# Designing a minibinder against RidA

The target is the bacterial enamine deaminase RidA.

Target sequence: MRTLLPEGWPRPKGYANGIEADGRLVFVAGQIGWTPEGVFEANTLSAQFAQTLDNTLAILREANAGPEHIARMTWYITDKRAYLGSLAEIGAIWREKMGRNFPAMAVVEVKALIEDAALIEIETTAVVPR

Starting binder: QNDEEISVEELERLLRSLEKAADQLEELMAEEDPDEGAIDFILGPFGQVARAAGDALEAAAEALSPEEVEYYRKYIEELERRVEEKRQ

Predicted complex (target, then binder):
Amino acid sequence: MRTLLPEGWPRPKGYANGIEADGRLVFVAGQIGWTPEGVFEANTLSAQFAQTLDNTLAILREANAGPEHIARMTWYITDKRAYLGSLAEIGAIWREKMGRNFPAMAVVEVKALIEDAALIEIETTAVVPR
Amino acid sequence: QNDEEISVEELERLLRSLEKAADQLEELMAEEDPDEGAIDFILGPFGQVARAAGDALEAAAEALSPEEVEYYRKYIEELERRVEEKRQ
């Protein structure tokens, strides 16, 4: 994958402005912070984020993909201030599960997610070299 | 709880987030092979957390003494300076 940045633009912090990739496309449906059995064991944004990433990575493994193949993520959260108040925890979880991989990302606050207990949903696209 | 008490609780939560973020940056930067990604993940939104803390301080101002307001304002500024010094 190749990180894209127009000449003279400032370096983005904790994401890529663009990713160019060639290979097999892997589309992961929006994942939420429940167990594979549909149980919300956690009630904090950071704990649900951890479970959401685990679910996402488990699906990617079915395509022989890992965090290094993720080109795009979109985060849907229900509480912007909970996100800002969990910054250190989210960063530590990212480092543990994503390592030093930086996809093109967006984080947006939405009025609600379809599951009432969900605090975060993440939509992921990966590209695996042939 | 009234609006001022809720705002003080929010202020304290955001200040703890800023403190934890600043502390985590120090730990990450002290590592033998610093993880630029983890550092950037904290640095990117840090300014928004500080702004949110400032907004919460403004909302809580009537529940605080003038001395407390000045203390919190200086503390937010100190945490911002700590992080700015590490943006090398």
């Amino acid at each position: 994958m190749r990180t894209l940045l127009p000449e003279g633009w400032p370096r983005p912090k904790g994401y890529a402005n663009g990713i160019e990739a060639d290979g097999r496309l892997v589309f992961v449906a929006g994942q939420i912070g429940w167990t594979p059995e549909g149980v919300f064991e956690a009630n904090t944004l950071s704990a649900q984020f951890a479970q959401t990433l685990d679910n996402t990575l488990a699906i990617l493994r079915e395509a022989n993909a890992g965090p290094e193949h993720i080109a795009r993520m979109t985060w849907y959260i229900t509480d912007k201030r909970a996100y800002l108040g969990s910054l250190a925890e989210i960063g530590a979880i990212w480092r543990e599960k994503m390592g030093r991989n930086f996809p093109a990302m967006a984080v947006v606050e939405v009025k609600a997610l379809i599951e009432d207990a969900a605090l975060i949903e993440i939509e992921t696209t990966a590209v695996v070299p042939r | 709880q009234n609006d001022e008490e809720i705002s003080v609780e929010e202020l304290e939560r955001l200040l703890r987030s800023l403190e934890k973020a600043a502390d985590q940056l120090e730990e990450l930067m002290a590592e033998e092979d610093p993880d630029e990604g983890a550092i950037d993940f904290i640095l990117g939104p840090f300014g928004q957390v500080a702004r949110a803390a400032g907004d919460a301080l403004e909302a809580a101002a009537e529940a605080l003494s003038p001395e407390e307001v000045e203390y919190y304002r200086k503390y937010i500024e100190e945490l911002e300076r700590r992080v700015e010094e590490k943006r090398q």

All structures and binding effects described here were computed, and none was measured.

## A38L

With A38L, predicted affinity rose sharply. The binder's Ala38, in helix 2, had only grazed the target's Arg95 and Phe102. Leucine packed against both and also reached Gly91 and Trp94. It probably filled a hydrophobic space that alanine left open, outweighing the loss of binder Asp35's salt bridge to Arg95. This mutant became the reference.

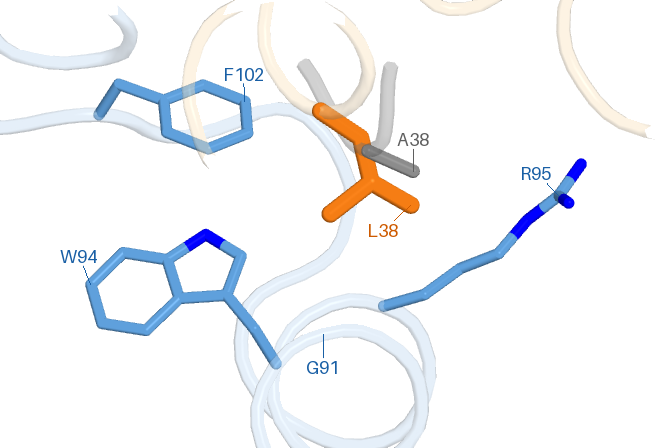
A38L beside target Gly91, Trp94, Arg95 and Phe102, with the old side chain gray, the new one orange and target residues blue. The close-ups each come from a single predicted structure, whose polar contacts are dashed; only those that persist from model to model count as bonds in the text.

## D33Y and F41L

The sequence containing D33Y and F41L was predicted to bind more loosely than the reference. In the binder's loop, Tyr33 kept the backbone hydrogen bond to target Arg100 but could not replace aspartate's salt bridge. In helix 2, the smaller Leu41 retained target Gly14, Trp94 and Phe102 while losing Trp75, Ile90, Gly91 and Met105. Either loss could have been responsible.

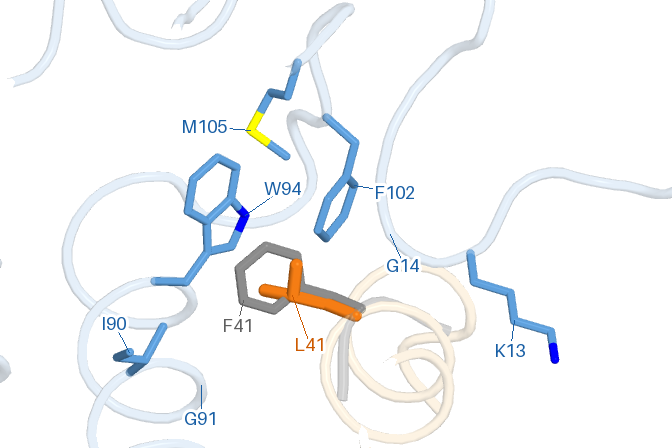
F41L with target Lys13, Gly14, Ile90, Gly91, Trp94, Phe102 and Met105.

## R13F

According to the model, R13F greatly lowered affinity. Arg13, in binder helix 1, had barely reached target Arg81 and Ala82. Phenylalanine packed on Arg81 and Gly85, while binder Ser17 lost its hydrogen bond to the backbone of target Leu84. These small shifts did not readily explain so large a drop.

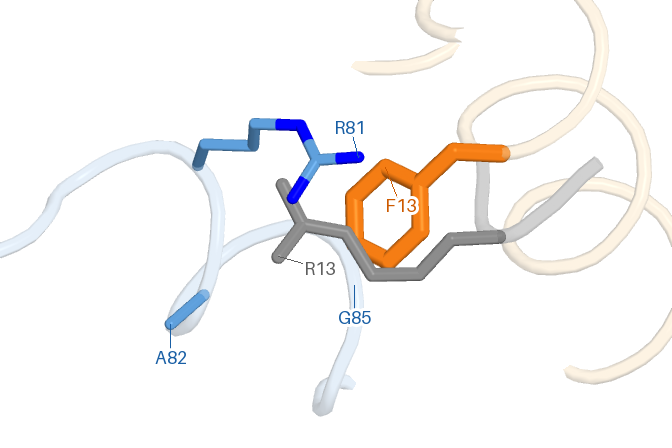
R13F with target Arg81, Ala82 and Gly85.

## E10F and A21M

For the E10F and A21M mutant, computed affinity fell steeply. Both positions lay in binder helix 1, where Glu10 had formed a salt bridge with target Arg81 and Ala21 had skimmed Leu87 and Ala88. The mutant could not be placed confidently on the target, so lost charge pairing and crowding remained only possible causes.

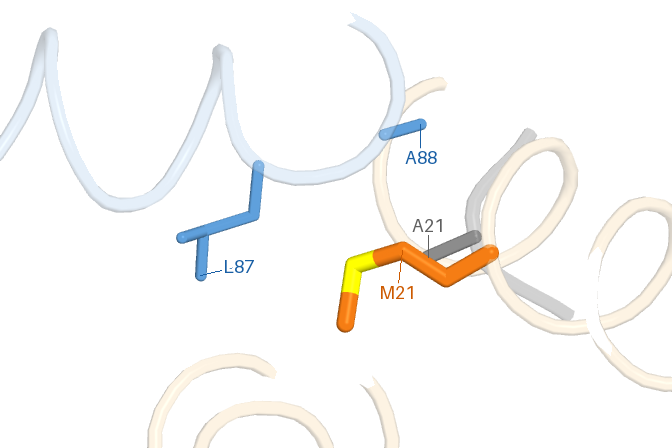
A21M with target Leu87 and Ala88.

## F41Y

The binder carrying F41Y was predicted to hold the target less tightly. Tyrosine hydrogen-bonded to the backbone of target Leu87 and packed on Leu87, Ile90 and Gly91, but gave up phenylalanine's contacts with Gly14, Trp75, Trp94, Phe102 and Met105. Satisfying the hydroxyl apparently drew the ring away from its hydrophobic seat.

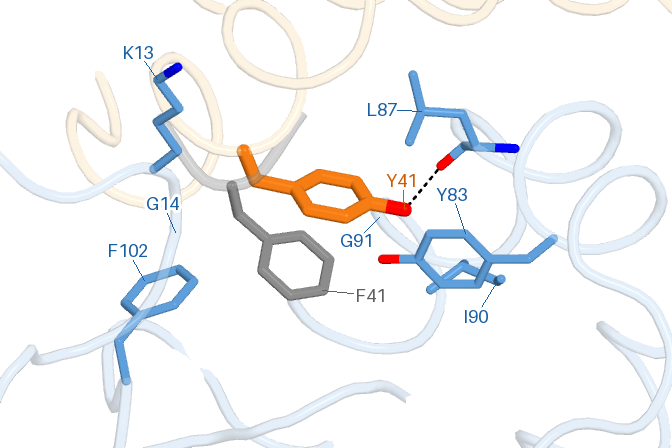
F41Y with target Lys13, Gly14, Tyr83, Leu87, Ile90, Gly91 and Phe102.

## E10W and L38Y

In the model, E10W with L38Y weakened binding severely. No reliable bound arrangement emerged, leaving no new contacts to inspect. Tryptophan removed the binder's Glu10 charge opposite target Arg81, and tyrosine put a larger, more polar group where leucine had fitted against Gly91 and Trp94. Their effects could not be separated.

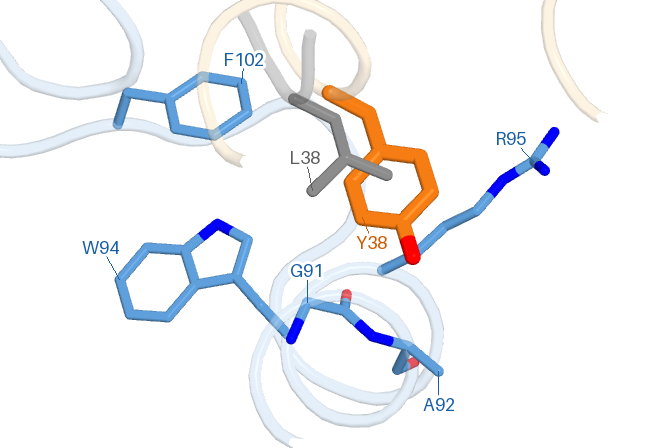
L38Y with target Gly91, Ala92, Trp94, Arg95 and Phe102.

## Q24T and I42Y

With Q24T and I42Y, predicted affinity dropped a long way. Gln24, in binder helix 1, had packed on target Ala88 and hydrogen-bonded to its backbone, whereas the shorter threonine hardly reached it. In helix 2, Tyr42 kept isoleucine's packing on target Leu87 and Gly91 and added backbone hydrogen bonds to Ala88 and Ala92. Binder Phe41 and Gln48 lost contacts, suggesting that the helix had shifted.

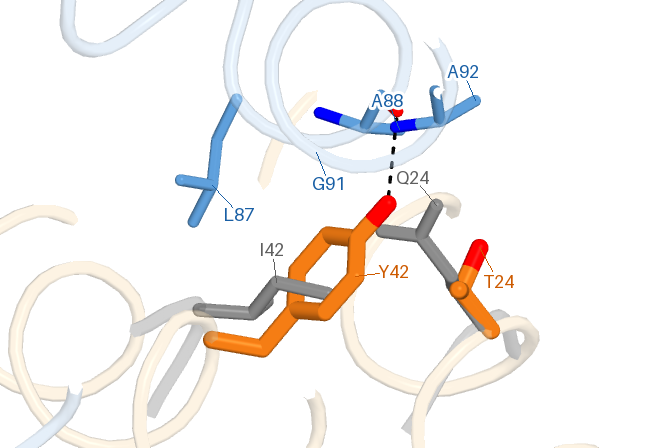
I42Y and Q24T with target Leu87, Ala88, Gly91 and Ala92.

## K20R and Q24N

The sequence containing K20R and Q24N was expected to bind far more weakly. In binder helix 1, Lys20 had paired with target Glu89 and Gln24 with the backbone of Ala88. Both edits preserved the general chemistry while changing shape and reach, but the modelled complex was too uncertain to show what had been disrupted.

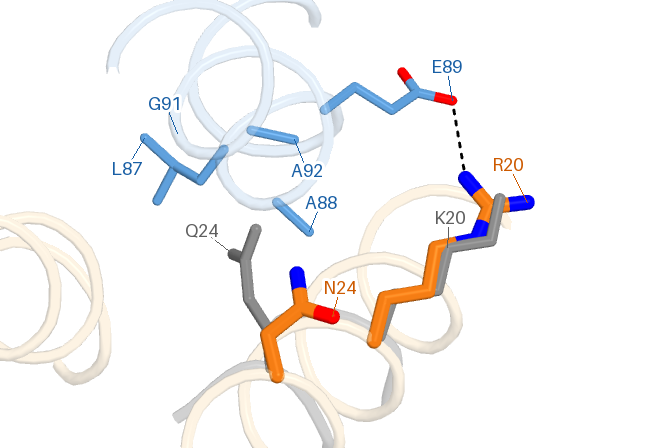
Q24N and K20R with target Leu87, Ala88, Glu89, Gly91 and Ala92.

## Q24F and V49A

By the model's estimate, Q24F with V49A raised affinity. The binder's Phe24 gave up glutamine's hydrogen bond and lay across target Ala88, Gly91 and Ala92, small residues that leave a flat helical surface suited to a ring. Ala49, in helix 2, still packed on target Leu84, as valine had. The broader packing was a plausible cause, although neither edit was tested alone. This mutant became the reference.

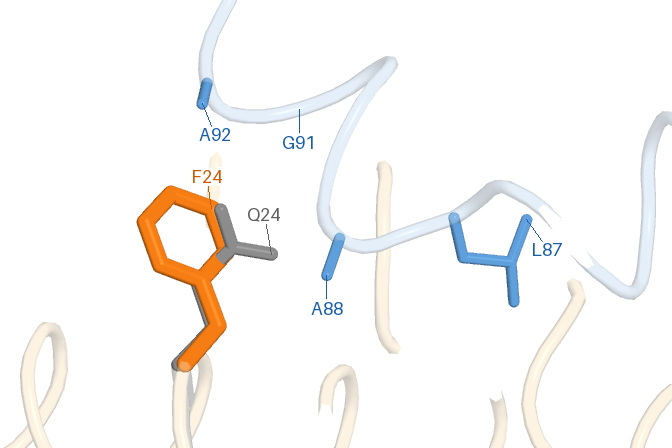
Q24F with target Leu87, Ala88, Gly91 and Ala92.

## A21M, G37H and A52Q

For the mutant combining A21M, G37H and A52Q, computed affinity went down. All three small binder residues had been at the margin of contact. Met21 now packed on target Leu87, and in helix 2 His37 met Phe102 and Gln52 hydrogen-bonded to the Arg81 backbone. However, binder Leu38 lost target Trp94 and Asp35 lost its salt bridge to Arg100, so the added bulk may have disturbed existing interactions.

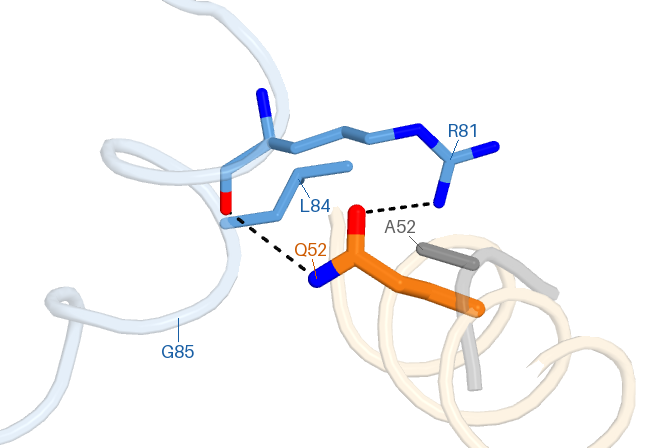
A52Q with target Arg81, Leu84 and Gly85.

## D55E

The binder carrying D55E was predicted to bind about as tightly as the reference. Asp55, in helix 2, had scarcely touched target Arg81, and the longer glutamate formed a salt bridge with it. Exposed ion pairs often gain little over solvation by water, which may explain the flat result. The reference stayed unchanged.

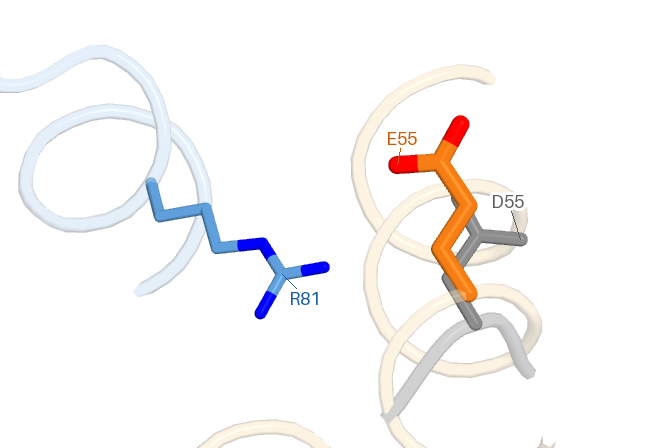
D55E with target Arg81.

## P45L

According to the model, P45L reduced affinity. Pro45, in binder helix 2, had packed on target Leu87, and leucine added Tyr83. Nearby, binder Phe41 lost target Trp75, and both Phe41 and Leu38 lost Trp94. The larger side chain probably propped the helix away from these aromatic residues.

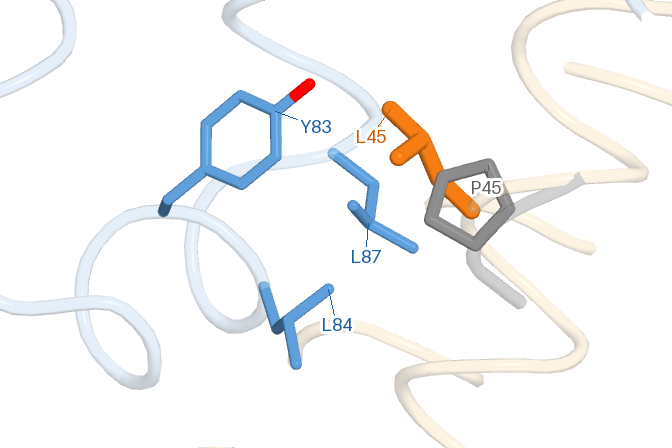
P45L with target Tyr83, Leu84 and Leu87.

## I42L

With I42L, predicted affinity stayed essentially level. The binder's Ile42 had packed on target Leu87, while leucine leaned toward Gly91 instead. An aliphatic side chain of the same size apparently traded one contact for a comparable one. The edit was not carried forward.

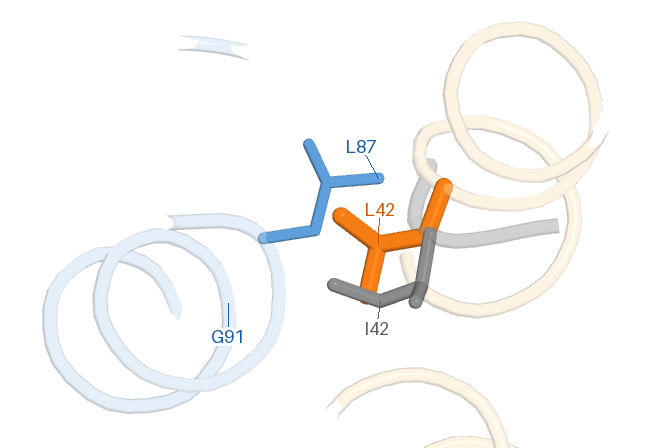
I42L with target Leu87 and Gly91.

## F41W and F46L

The sequence containing F41W and F46L was predicted to bind much more loosely. The binder's Trp41 picked up target Tyr83 and Gly91 but lost Trp75, Trp94, Phe102 and Met105. Further along helix 2, Leu46 packed on target Leu87, which phenylalanine had only brushed. Poor fit of the indole would agree with the earlier edits at position 41, although F46L may have contributed.

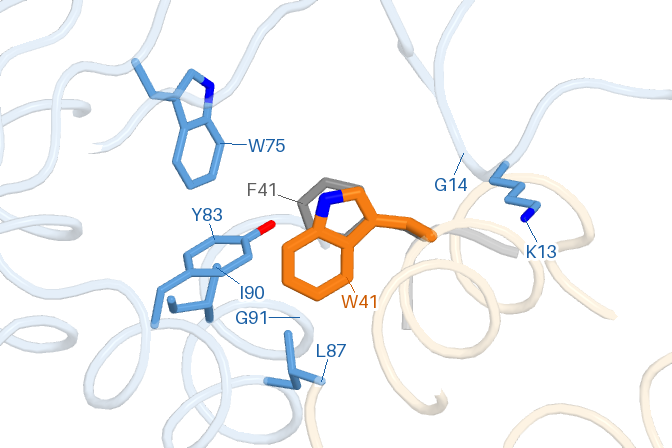
F41W with target Lys13, Gly14, Trp75, Tyr83, Leu87, Ile90 and Gly91.

## S17G, P45G and D55E

In the model, S17G, P45G and D55E together strengthened binding. The binder's Ser17, in helix 1, had hydrogen-bonded to the backbone of target Gly85, and Pro45 had packed on Leu87. Both glycines barely touched the target, while Glu55 again paired with Arg81. Elsewhere, binder Arg13 gained a salt bridge to target Asp79 and Leu14 packed on Leu84, though Phe41 lost Gly14 and Trp75.

Since D55E alone had been neutral, one or both glycines probably mattered, perhaps by letting the helices settle differently. This mutant became the reference.

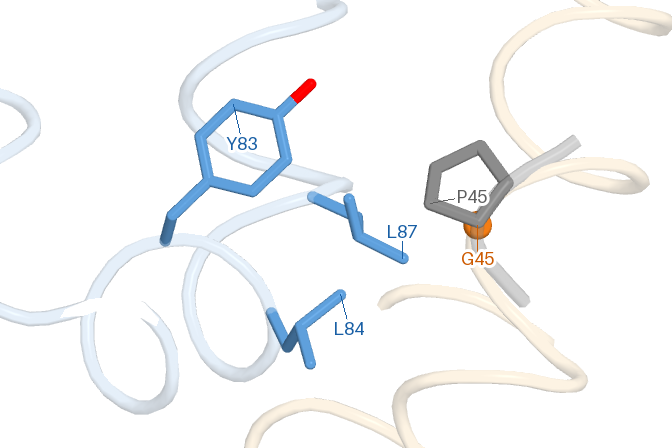
P45G with target Tyr83, Leu84 and Leu87.

## I42Y

For I42Y alone, computed affinity fell sharply. Tyrosine kept isoleucine's contact with target Leu87, added Ile90 and Gly91, and hydrogen-bonded to the Gly91 backbone. Meanwhile binder Leu38 lost Gly91, and Leu14 and Asp40 lost their packing on target Leu84 and Arg11. As in its pairing with Q24T, the ring seemed to make contacts at the expense of the wider fit.

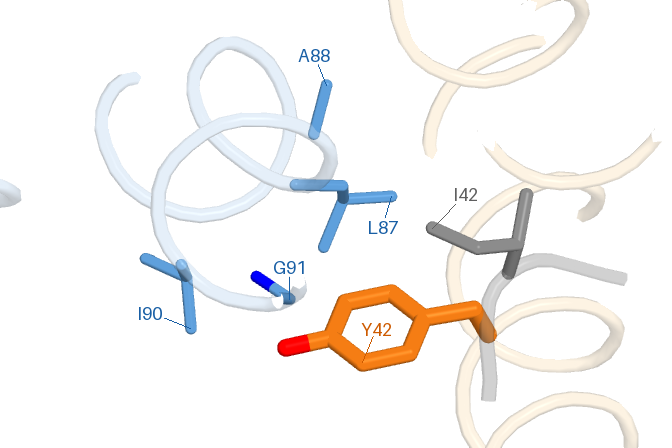
I42Y with target Leu87, Ala88, Ile90 and Gly91.

## A49S and A52R

The binder carrying A49S and A52R was expected to grip the target less tightly. Ser49 kept alanine's packing on target Leu84 and added a hydrogen bond to its backbone. Arg52 replaced a barely contacting alanine with a positive charge close to target Lys80 and Arg81, and the salt bridges from binder Arg13 and Glu55 disappeared. Repulsion was the likeliest explanation, though the edits were not separated.

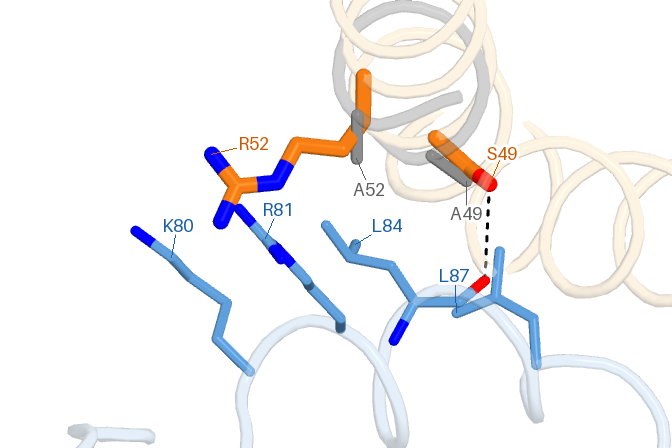
A49S and A52R with target Lys80, Arg81, Leu84 and Leu87.

## L38F and A56V

By the model's estimate, L38F with A56V lowered affinity. The binder's Phe38 added target Trp94 and Phe102 to leucine's contacts with Gly91 and Arg95. Val56, in helix 2, packed on target Arg81, which alanine had only grazed. Binder Arg13, Asp40 and Phe41 each lost an interaction, so the larger side chains may have unsettled the interface.

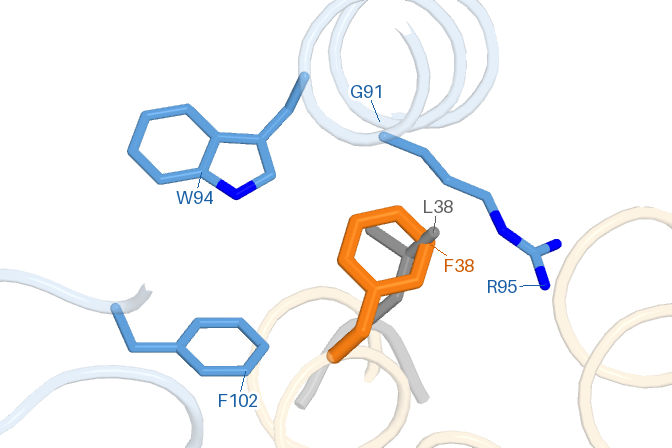
L38F with target Gly91, Trp94, Arg95 and Phe102.

## The final design

The best design carried S17G, Q24F, A38L, P45G, V49A and D55E. It was predicted to bind far better than the starting binder, with a confidently modelled interface.

Final binder: QNDEEISVEELERLLRGLEKAADFLEELMAEEDPDEGLIDFILGGFGQAARAAGEALEAAAEALSPEEVEYYRKYIEELERRVEEKRQ

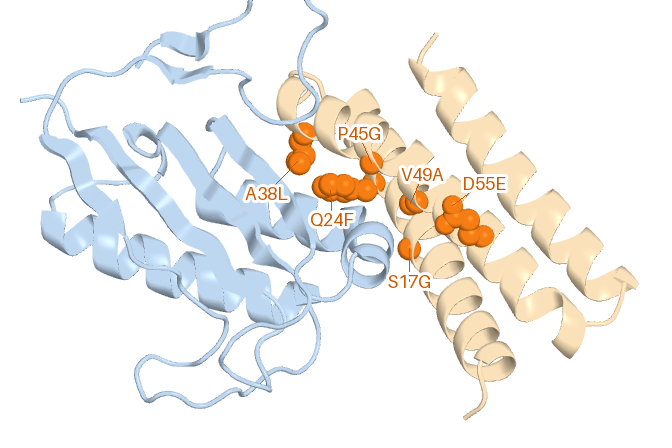
The whole final complex, with the target pale blue, the binder pale orange and side chains that differ from the start as orange spheres.

## What RidA wants from a binder

The predictions favored hydrophobic packing along the target's helical surface from Leu84 to Arg95. On the binder, that meant leucine at 38, the clearest single gain, phenylalanine at 41, and isoleucine or leucine at 42. Phenylalanine at 24 and small residues at 17, 45 and 49 were also favored, though only as parts of combined edits.

Around this core, the preferred design matched the target's charges. Binder Glu10 and Glu55 paired with Arg81, Glu31 with Arg95, Asp33 with Arg100 and Asp40 with Arg11, while binder Arg13 and Lys20 met Asp79 and Glu89.

The predictions argued against tyrosine at binder position 41 or 42, phenylalanine at 13 and leucine at 45. Less directly, they disfavored aromatic residues at 10 or 38, other replacements of Phe41, and positive charge near target Lys80 and Arg81. New contacts often came with weaker predicted binding when established ones were lost, so each edit was best judged across the whole interface.